User: The target is a bacterial BrnT family toxin.

Target sequence: MEFEWDDDKAENNLRRHGVSFEEASTVWNDYFNIELIDHKHSVNERRFFMIGESEKHRCLVILFTDREKKVRIISARELTPRERREYEYGDYE

Starting nanobody sequence: QVQLVESGGGLVQAGGSLRLSCAASGSRARIVNMGWYRQAPGKQRDFLAVIKYDGSTEYADSVKGRFTISRDNAKNTAYLQMNSLKVEDTAVYYCAAVALPPLYQKYWGQGTQVTVSS

Backbone model:
């Protein structure tokens, strides 16, 4: 799997969320990860969420888009208890 | 909460076959990914196989061609067909699953012993 990202966005994400895009990319190695379509923000390109465990053993949610055979990481952060509640009452399919 | 119950383990001669089952039960959670790991005494727990919600599968190189994972969505059950068993396959076999909701929660079964005799 090949990854790409904007270096300035990666630096900002690390500062804001405490998650490097390098760590985020390791979620793709989680055999049990979950990919969901981001219906709200799929305008010119399909956007997706990847949810899974990183190499640092924390659960992340990662916004990304597909660029042919590359994954472009847009943002990444730890899951919060509030997000668990939101998904419990939302449409998952 | 999701509960995973493994069955089908036991004693088998080398070259033989076993079929493990993992039945998932519990809350209104939707099981999306199911898979198998194993752990021999004194060893790390090793990944074997996973089957995802879209039906795609992945296998460890050590079992590719000998083990087949499948699932029955109506029964929330995953199966591991193990053929051409070797003494080196002796281990406790664990089922694992990820469900929604909660957003990401991995569940483990209690394990079932598989012993391959020469």
């Amino acid at each position: 799997m090949e990854f790409e990202w904007d270096d300035d966005k990666a630096e900002n994400n690390l500062r804001r969320h405490g998650v490097s895009f390098e760590e985020a990319s390791t979620v793709w190695n989680d055999y049990f990860n979950i990919e969901l379509i981001d219906h709200k923000h799929s305008v010119n390109e399909r956007r997706f969420f990847m949810i899974g465990e990183s190499e640092k053993h924390r659960c992340l949610v990662i916004l990304f888009t597909d660029r042919e055979k590359k994954v472009r990481i847009i943002s990444a952060r730890e899951l919060t208890p509030r997000e668990r509640r939101e998904y419990e009452y939302g449409d998952y399919e | 909460q999701v509960q995973l119950v493994e069955s089908g383990g036991g004693l088998v001669q080398a070259g033989g076959s076993l079929r493990l089952s993992c039945a998932a039960s519990g809350s209104r959670a939707r099981i999306v990914n199911m898979g198998w790991y194993r752990q021999a005494p004194g060893k790390q727990r090793d990944f074997l196989a996973v089957i995802k919600y879209d039906g795609s599968t992945e296998y460890a190189d050590s079992v590719k061609g000998r083990f087949t994972i499948s699932r029955d969505n109506a029964k929330n059950t995953a199966y591991l067909q193990m053929n051409s068993l070797k003494v080196e396959d002796t281990a406790v076999y664990y089922c694992a699953a990820v469900a929604l909701p909660p957003l990401y929660q991995k569940y483990w079964g209690q394990g079932t012993q598989v012993t391959v005799s020469s």

Advisor: All structures and binding outcomes discussed here come from computation, not from measurement.

User: Numbering sequentially along each chain, what does V50A do in the nanobody's CDR2?

Advisor: The predicted effect is neutral, so the starting design remains the reference. Val50 rests against the target's Phe32, whereas the shorter alanine only grazes the target's Tyr31. The binder's Leu100 also loses contact with the target's Tyr92. Neither lost contact seems essential.

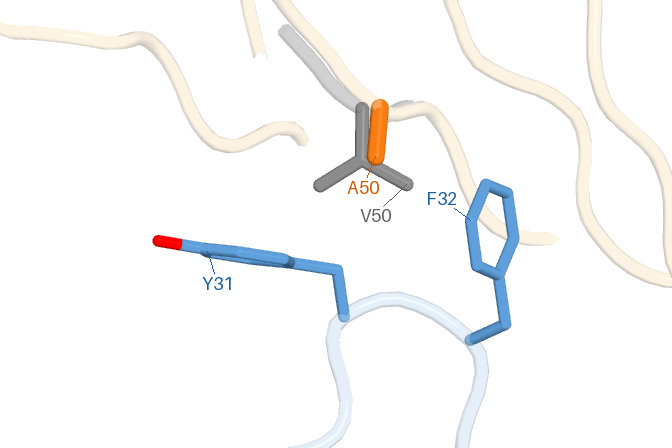
V50A beside the target's Tyr31 and Phe32, with the old side chain gray, the new one orange and target residues blue. In every panel, a dashed line is a polar contact in that particular model; the text goes by what most predictions agree on, which may be fewer bonds.

User: What about P101T, in CDR3?

Advisor: This candidate outperforms in silico and becomes the reference. Pro101 lies against the target's Glu88, while threonine finds no lasting partner, so the contacts don't explain the gain. Removing proline's backbone constraint may let the loop settle more comfortably.

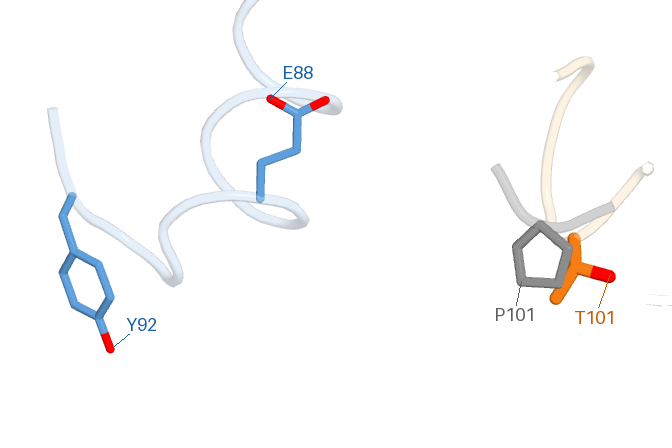
P101T with the target's Glu88 and Tyr92.

User: Suppose G35F in CDR1 is combined with T101P.

Advisor: The pair is computed to be strongly unfavorable, and the reference stays. Gly35 sits at the very edge of contact with the target's Phe32, Thr101 has no stable partner, and after the swaps no reliable binding arrangement emerges. Since T101P simply restores the starting residue, the trouble points to Phe35, whose ring probably takes space the target's Phe32 needs.

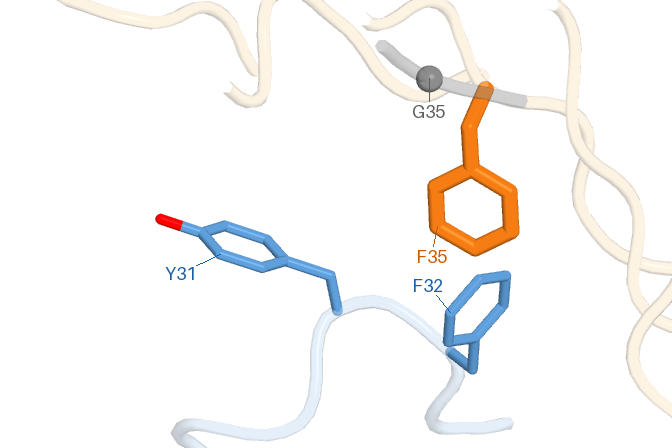
G35F with the target's Tyr31 and Phe32.

User: How does V98F fare in CDR3?

Advisor: It underperforms badly in silico and is dropped. Val98 nestles against the target's Phe32 and Ile34, but with phenylalanine the complex cannot be modelled with confidence. Both side chains are hydrophobic, so the likely problem is an aromatic ring too large for the gap valine fills.

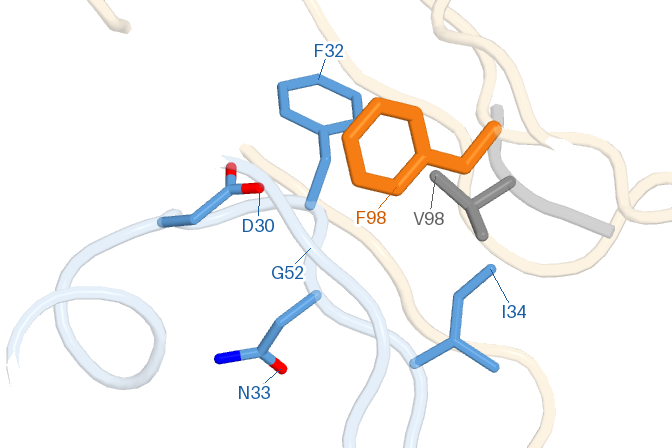
V98F among the target's Asp30, Phe32, Asn33, Ile34 and Gly52.

User: And Y104S, further along that loop?

Advisor: That swap is expected to hurt, so Tyr104 stays. The tyrosine hydrogen-bonds to the target's Asp30 and covers its strand residues Ile34, Ile51, Gly52 and Cys59. Serine loses the bond and only skims the patch. The binder's Leu100 and Leu103 gain contacts with the target's Tyr87, Ile51 and Arg84, but these apparently cannot make up for the missing ring.

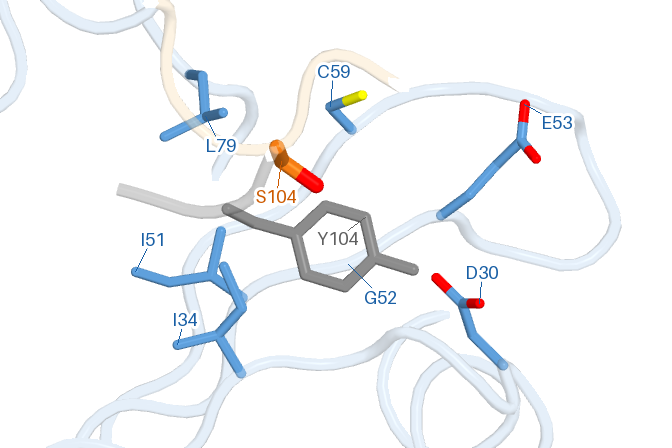
Y104S with the target's Asp30, Ile34, Ile51, Gly52 and Cys59.

User: What happens with Y104R?

Advisor: The predicted effect is strongly negative, and the reference is unchanged. Tyr104's hydrogen bond and packing give way to a complex with no dependable orientation. Arginine could in principle pair with the target's Asp30, but a flexible, charged chain is probably a poor substitute for a flat ring on this largely nonpolar surface.

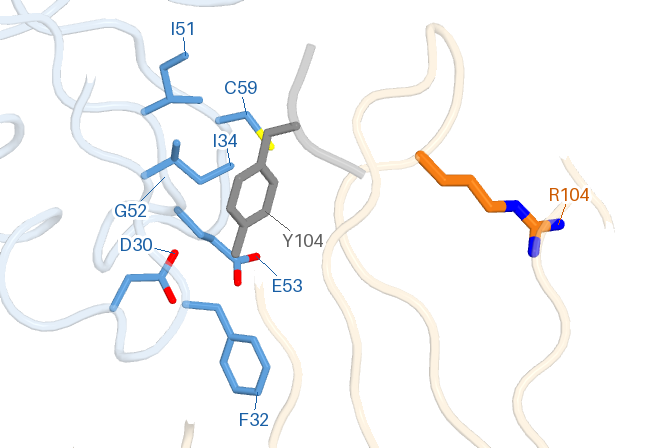
Y104R, overlaid on the earlier design's pose, with the target's Asp30, Ile34, Ile51 and Cys59.

User: Take V50Y in CDR2 together with L103Q in CDR3.

Advisor: Together they are expected to hurt severely, and neither is kept. In the reference, Val50 touches the target's Phe32 and Leu103 its Leu79, while the candidate has no trustworthy binding geometry. Tyrosine may crowd the first site, or polar glutamine may spoil the hydrophobic contact at the second. The two effects can't be separated.

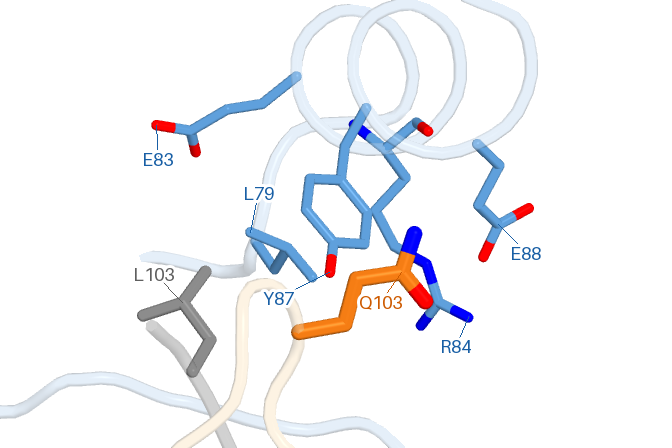
L103Q, overlaid on the earlier design's pose, near the target's Leu79, Arg84 and Tyr87.

User: What does Q105E do in CDR3?

Advisor: It is computed to be favorable and joins Thr101 in the new reference. Gln105 has no regular partner, while glutamate just reaches the target's helix at Arg84. The binder's Leu100 gains the target's Tyr87, and Leu103 gains its Ile51 plus a backbone-to-backbone hydrogen bond with Arg84. A negative charge near that arginine may help position the loop, although no salt bridge appears.

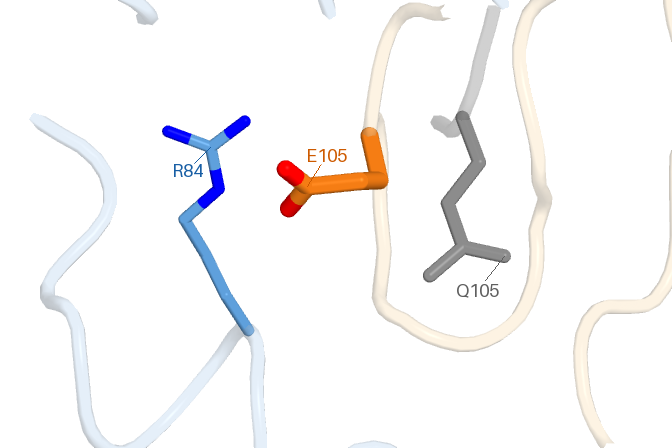
Q105E with the target's Arg84.

User: How about R30F in CDR1 with A96L in CDR3?

Advisor: The predicted effect is positive, and both swaps enter the reference. The binder's position 30 makes no sustained contact as either arginine or phenylalanine. Leu96 meets the target's Phe32, as alanine did, and the framework's Phe47 now touches that ring too. Leucine plausibly makes the pocket snugger, but neither swap is tested alone, so the credit belongs to the pair.

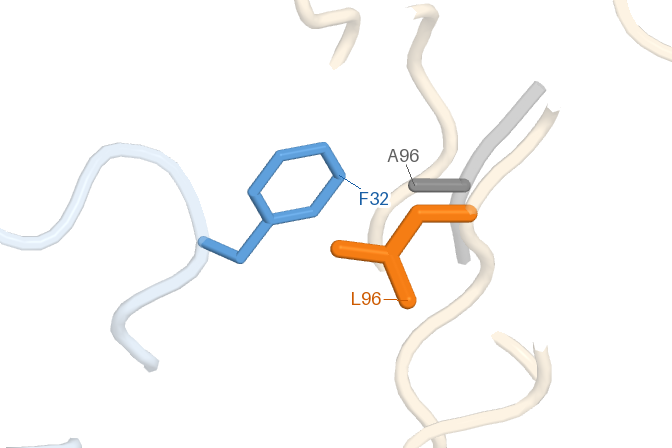
A96L with the target's Phe32.

User: Consider P102W and Y104M, both in CDR3.

Advisor: This candidate underperforms by a wide margin in silico and is set aside. Pro102 only brushes the target's Arg84 and Arg85; tryptophan leans on its Pro81 and bonds to Arg84 through the backbone. Met104 still covers the target's Ile51, Gly52 and Cys59, but gives up tyrosine's hydrogen bonds to Asp30 and Arg84 and its packing on Ile34 and Glu53. Neighboring binder residues trade contacts as well. Losing tyrosine fits the earlier results, though tryptophan may share the blame.

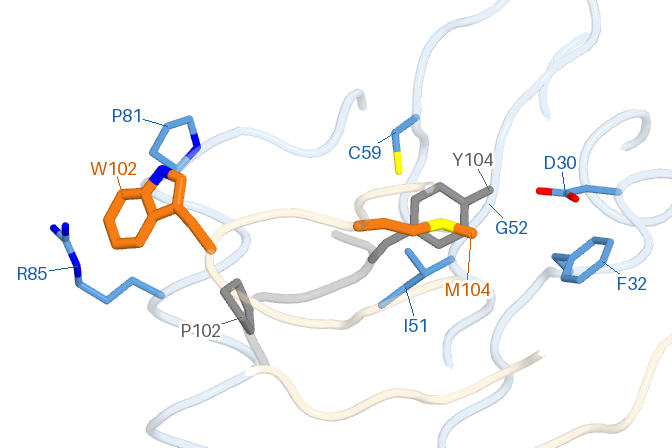
P102W and Y104M with the target's Asp30, Ile51, Gly52, Cys59, Pro81 and Arg85.

User: What is the outcome of N33A in CDR1?

Advisor: It is computed to be highly unfavorable, so the asparagine stays. The binder's Asn33 hydrogen-bonds to the backbone of the target's Phe32 and Asn33, besides touching the Phe32 ring. Alanine keeps only the ring contact. The nanobody shifts, and although new contacts form, CDR3 loses some with the target's Leu36, Ile51 and Tyr87. The amide's bonds probably hold the whole interface in register.

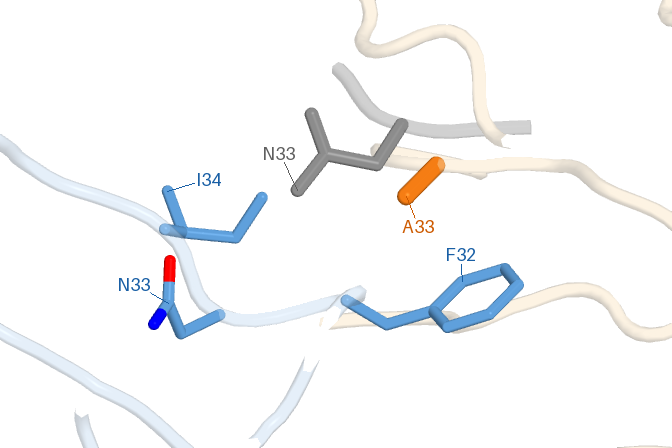
N33A with the target's Phe32, Asn33 and Ile34.

User: And A99N with E105W, in CDR3?

Advisor: These swaps are expected to hurt and aren't carried forward. Position 99 only grazes the target's Ile34 as either residue. Trp105 brushes the target's Arg84, as glutamate does, and also Arg85. Such faint contacts explain little. Losing the negative charge near the arginines could matter, but so could the change to asparagine.

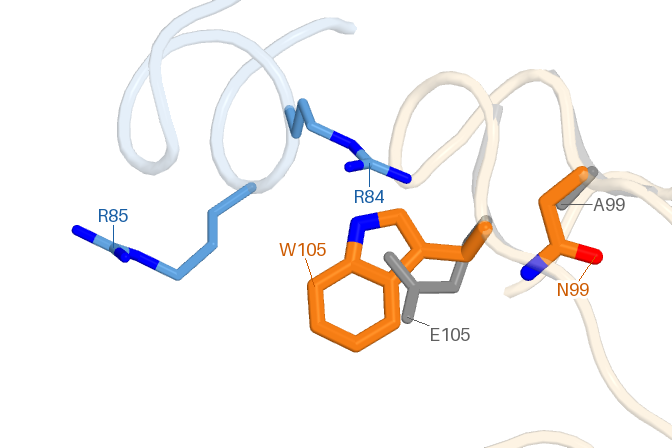
A99N and E105W with the target's Arg84 and Arg85.

User: Does V32A in CDR1 change anything?

Advisor: In silico it performs about level with the reference, which keeps valine. Alanine still reaches the target's Ile34, and the binder's Pro102 gains contact with the target's Arg84. A methyl group appears to be enough here.

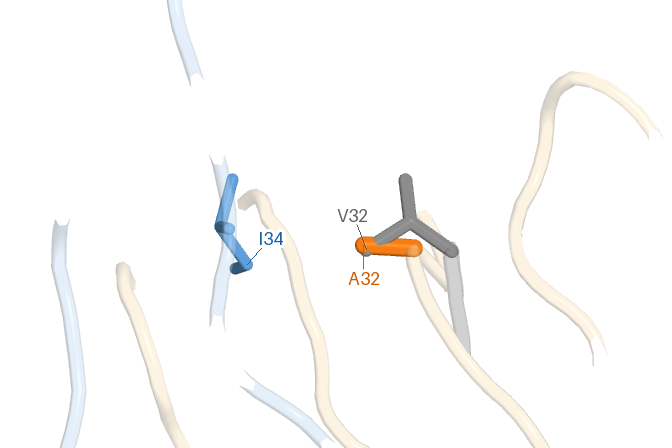
V32A with the target's Ile34.

User: What about S56R in CDR2?

Advisor: It is expected neither to help nor to hurt, so Ser56 remains. Neither side chain engages the target consistently, which probably explains the tolerance. Elsewhere, the binder's Lys52 bonds to the backbone of the target's Tyr31, and Thr101 meets the target's Tyr89, without a clear benefit.

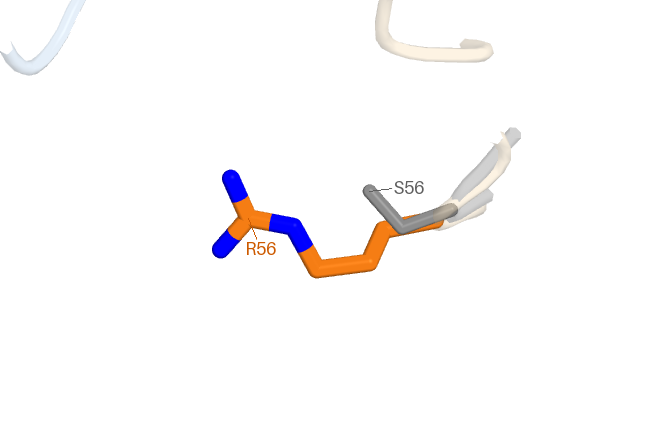
S56R, with no target residue near enough to be drawn.

User: How does K52E in CDR2 do alongside Y104L in CDR3?

Advisor: The predicted effect is sharply negative, and both are discarded. Lys52 hydrogen-bonds to the backbone and side chain of the target's Asn33, while Tyr104 links the target's Asp30, strand patch and Arg84. With both replaced, no convincing complex is predicted. Glutamate lacks lysine's hydrogen-bond donor, and leucine lacks tyrosine's ring and hydroxyl, so either could be responsible.

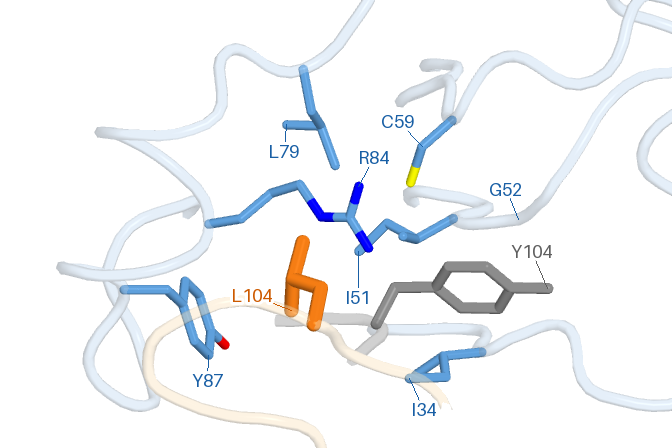
Y104L, overlaid on the earlier design's pose, with the target's Ile34, Ile51, Gly52, Cys59 and Arg84.

User: Take V50L and E58P, both in CDR2.

Advisor: They underperform heavily in silico, leaving the reference as it is. Val50 lies against the target's Phe32 and Glu58 against its Tyr31, but the candidate's placement on the target is uncertain. Leucine may overfill the space, or proline may distort the binder's backbone. Both enlargements of position 50 come with a second swap, so a size limit there is only a suspicion.

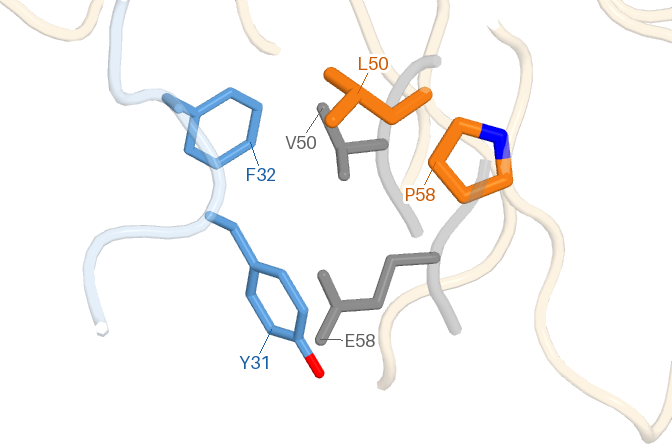
V50L and E58P with the target's Tyr31 and Phe32.

User: What does G35I do in CDR1?

Advisor: It is computed to be unfavorable, so glycine stays. Isoleucine presses on the target's Phe32, which glycine hardly reaches, and the binder's Tyr104 and Lys106 also gain contact with that ring. However, the binder's Tyr37 and Phe47 lose it, and the binder's Asn33 loses its bond to the Phe32 backbone. As with G35F, added bulk seems to keep the ring from its usual seat.

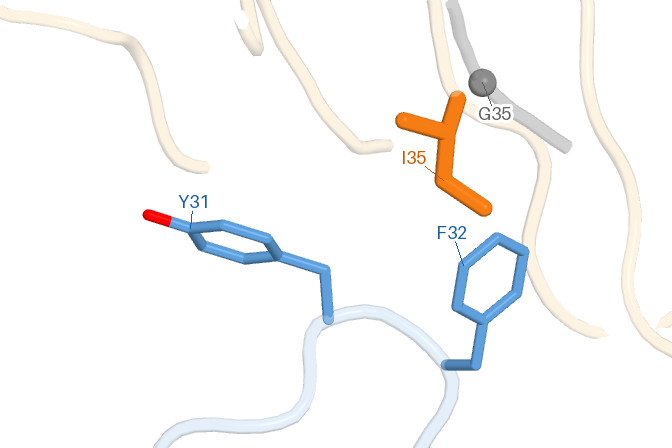
G35I with the target's Tyr31 and Phe32.

User: And L100V in CDR3?

Advisor: The predicted effect is negligible, and the reference keeps leucine. Valine preserves the contacts with the target's Ile34, Leu36 and Tyr87 and adds Tyr89. Elsewhere, the binder's Phe30 and Pro102 gain contacts, Glu105 forms a salt bridge with the target's Arg84, and Thr101 loses the target's Tyr87. These changes bring no clear net gain, suggesting that either branched hydrophobic residue serves.

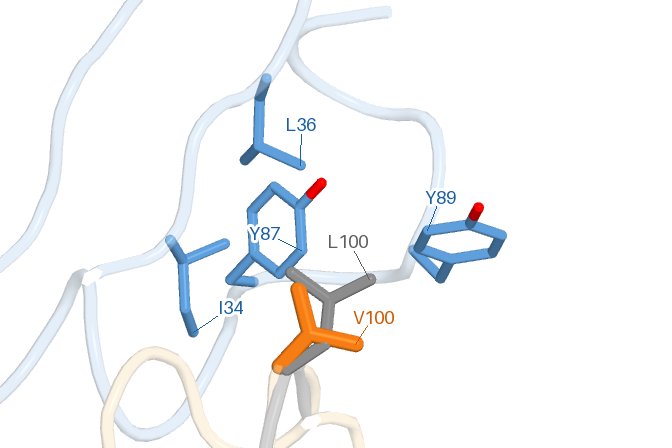
L100V with the target's Ile34, Leu36, Tyr87 and Tyr89.

User: Which design comes out best overall?

Advisor: The one carrying R30F, A96L, P101T and Q105E. It far outperforms the starting nanobody in silico, and its interface is predicted with confidence.

Final sequence: QVQLVESGGGLVQAGGSLRLSCAASGSRAFIVNMGWYRQAPGKQRDFLAVIKYDGSTEYADSVKGRFTISRDNAKNTAYLQMNSLKVEDTAVYYCLAVALTPLYEKYWGQGTQVTVSS

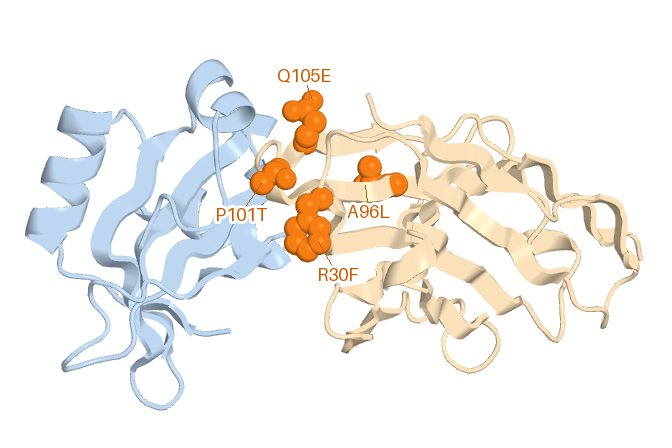
The whole final complex, with the target pale blue, the binder pale orange and side chains that differ from the start as orange spheres.

User: What does this target want from a binder?

Advisor: The predictions favor a snug hydrophobic pocket for the target's Phe32, lined by the binder's Tyr37, Phe47, Val50, Leu96 and Val98, with Gly35 leaving room. Beside it, they favor hydrogen bonds to the same target loop, above all from the binder's Asn33, with Lys52 also taking part.

They also favor tyrosine at binder position 104, laying its ring over the target's Ile34, Ile51, Gly52 and Cys59 while bonding to Asp30. Branched hydrophobic residues at binder positions 100 and 103 extend the interface to the target's Leu36, Leu79 and Tyr87. Threonine is preferred to proline at 101, and glutamate to glutamine at 105, near the target's Arg84. Binder positions 32 and 50 tolerate alanine, and 56 tolerates arginine.

The changes to avoid, by these predictions, are bulk at binder position 35, an aromatic ring at 98, loss of the amide at 33 and replacement of Tyr104. Larger residues at 50 and swaps at 52, 58, 102 or 103 deserve caution, though they fare poorly only in combinations that leave the cause open.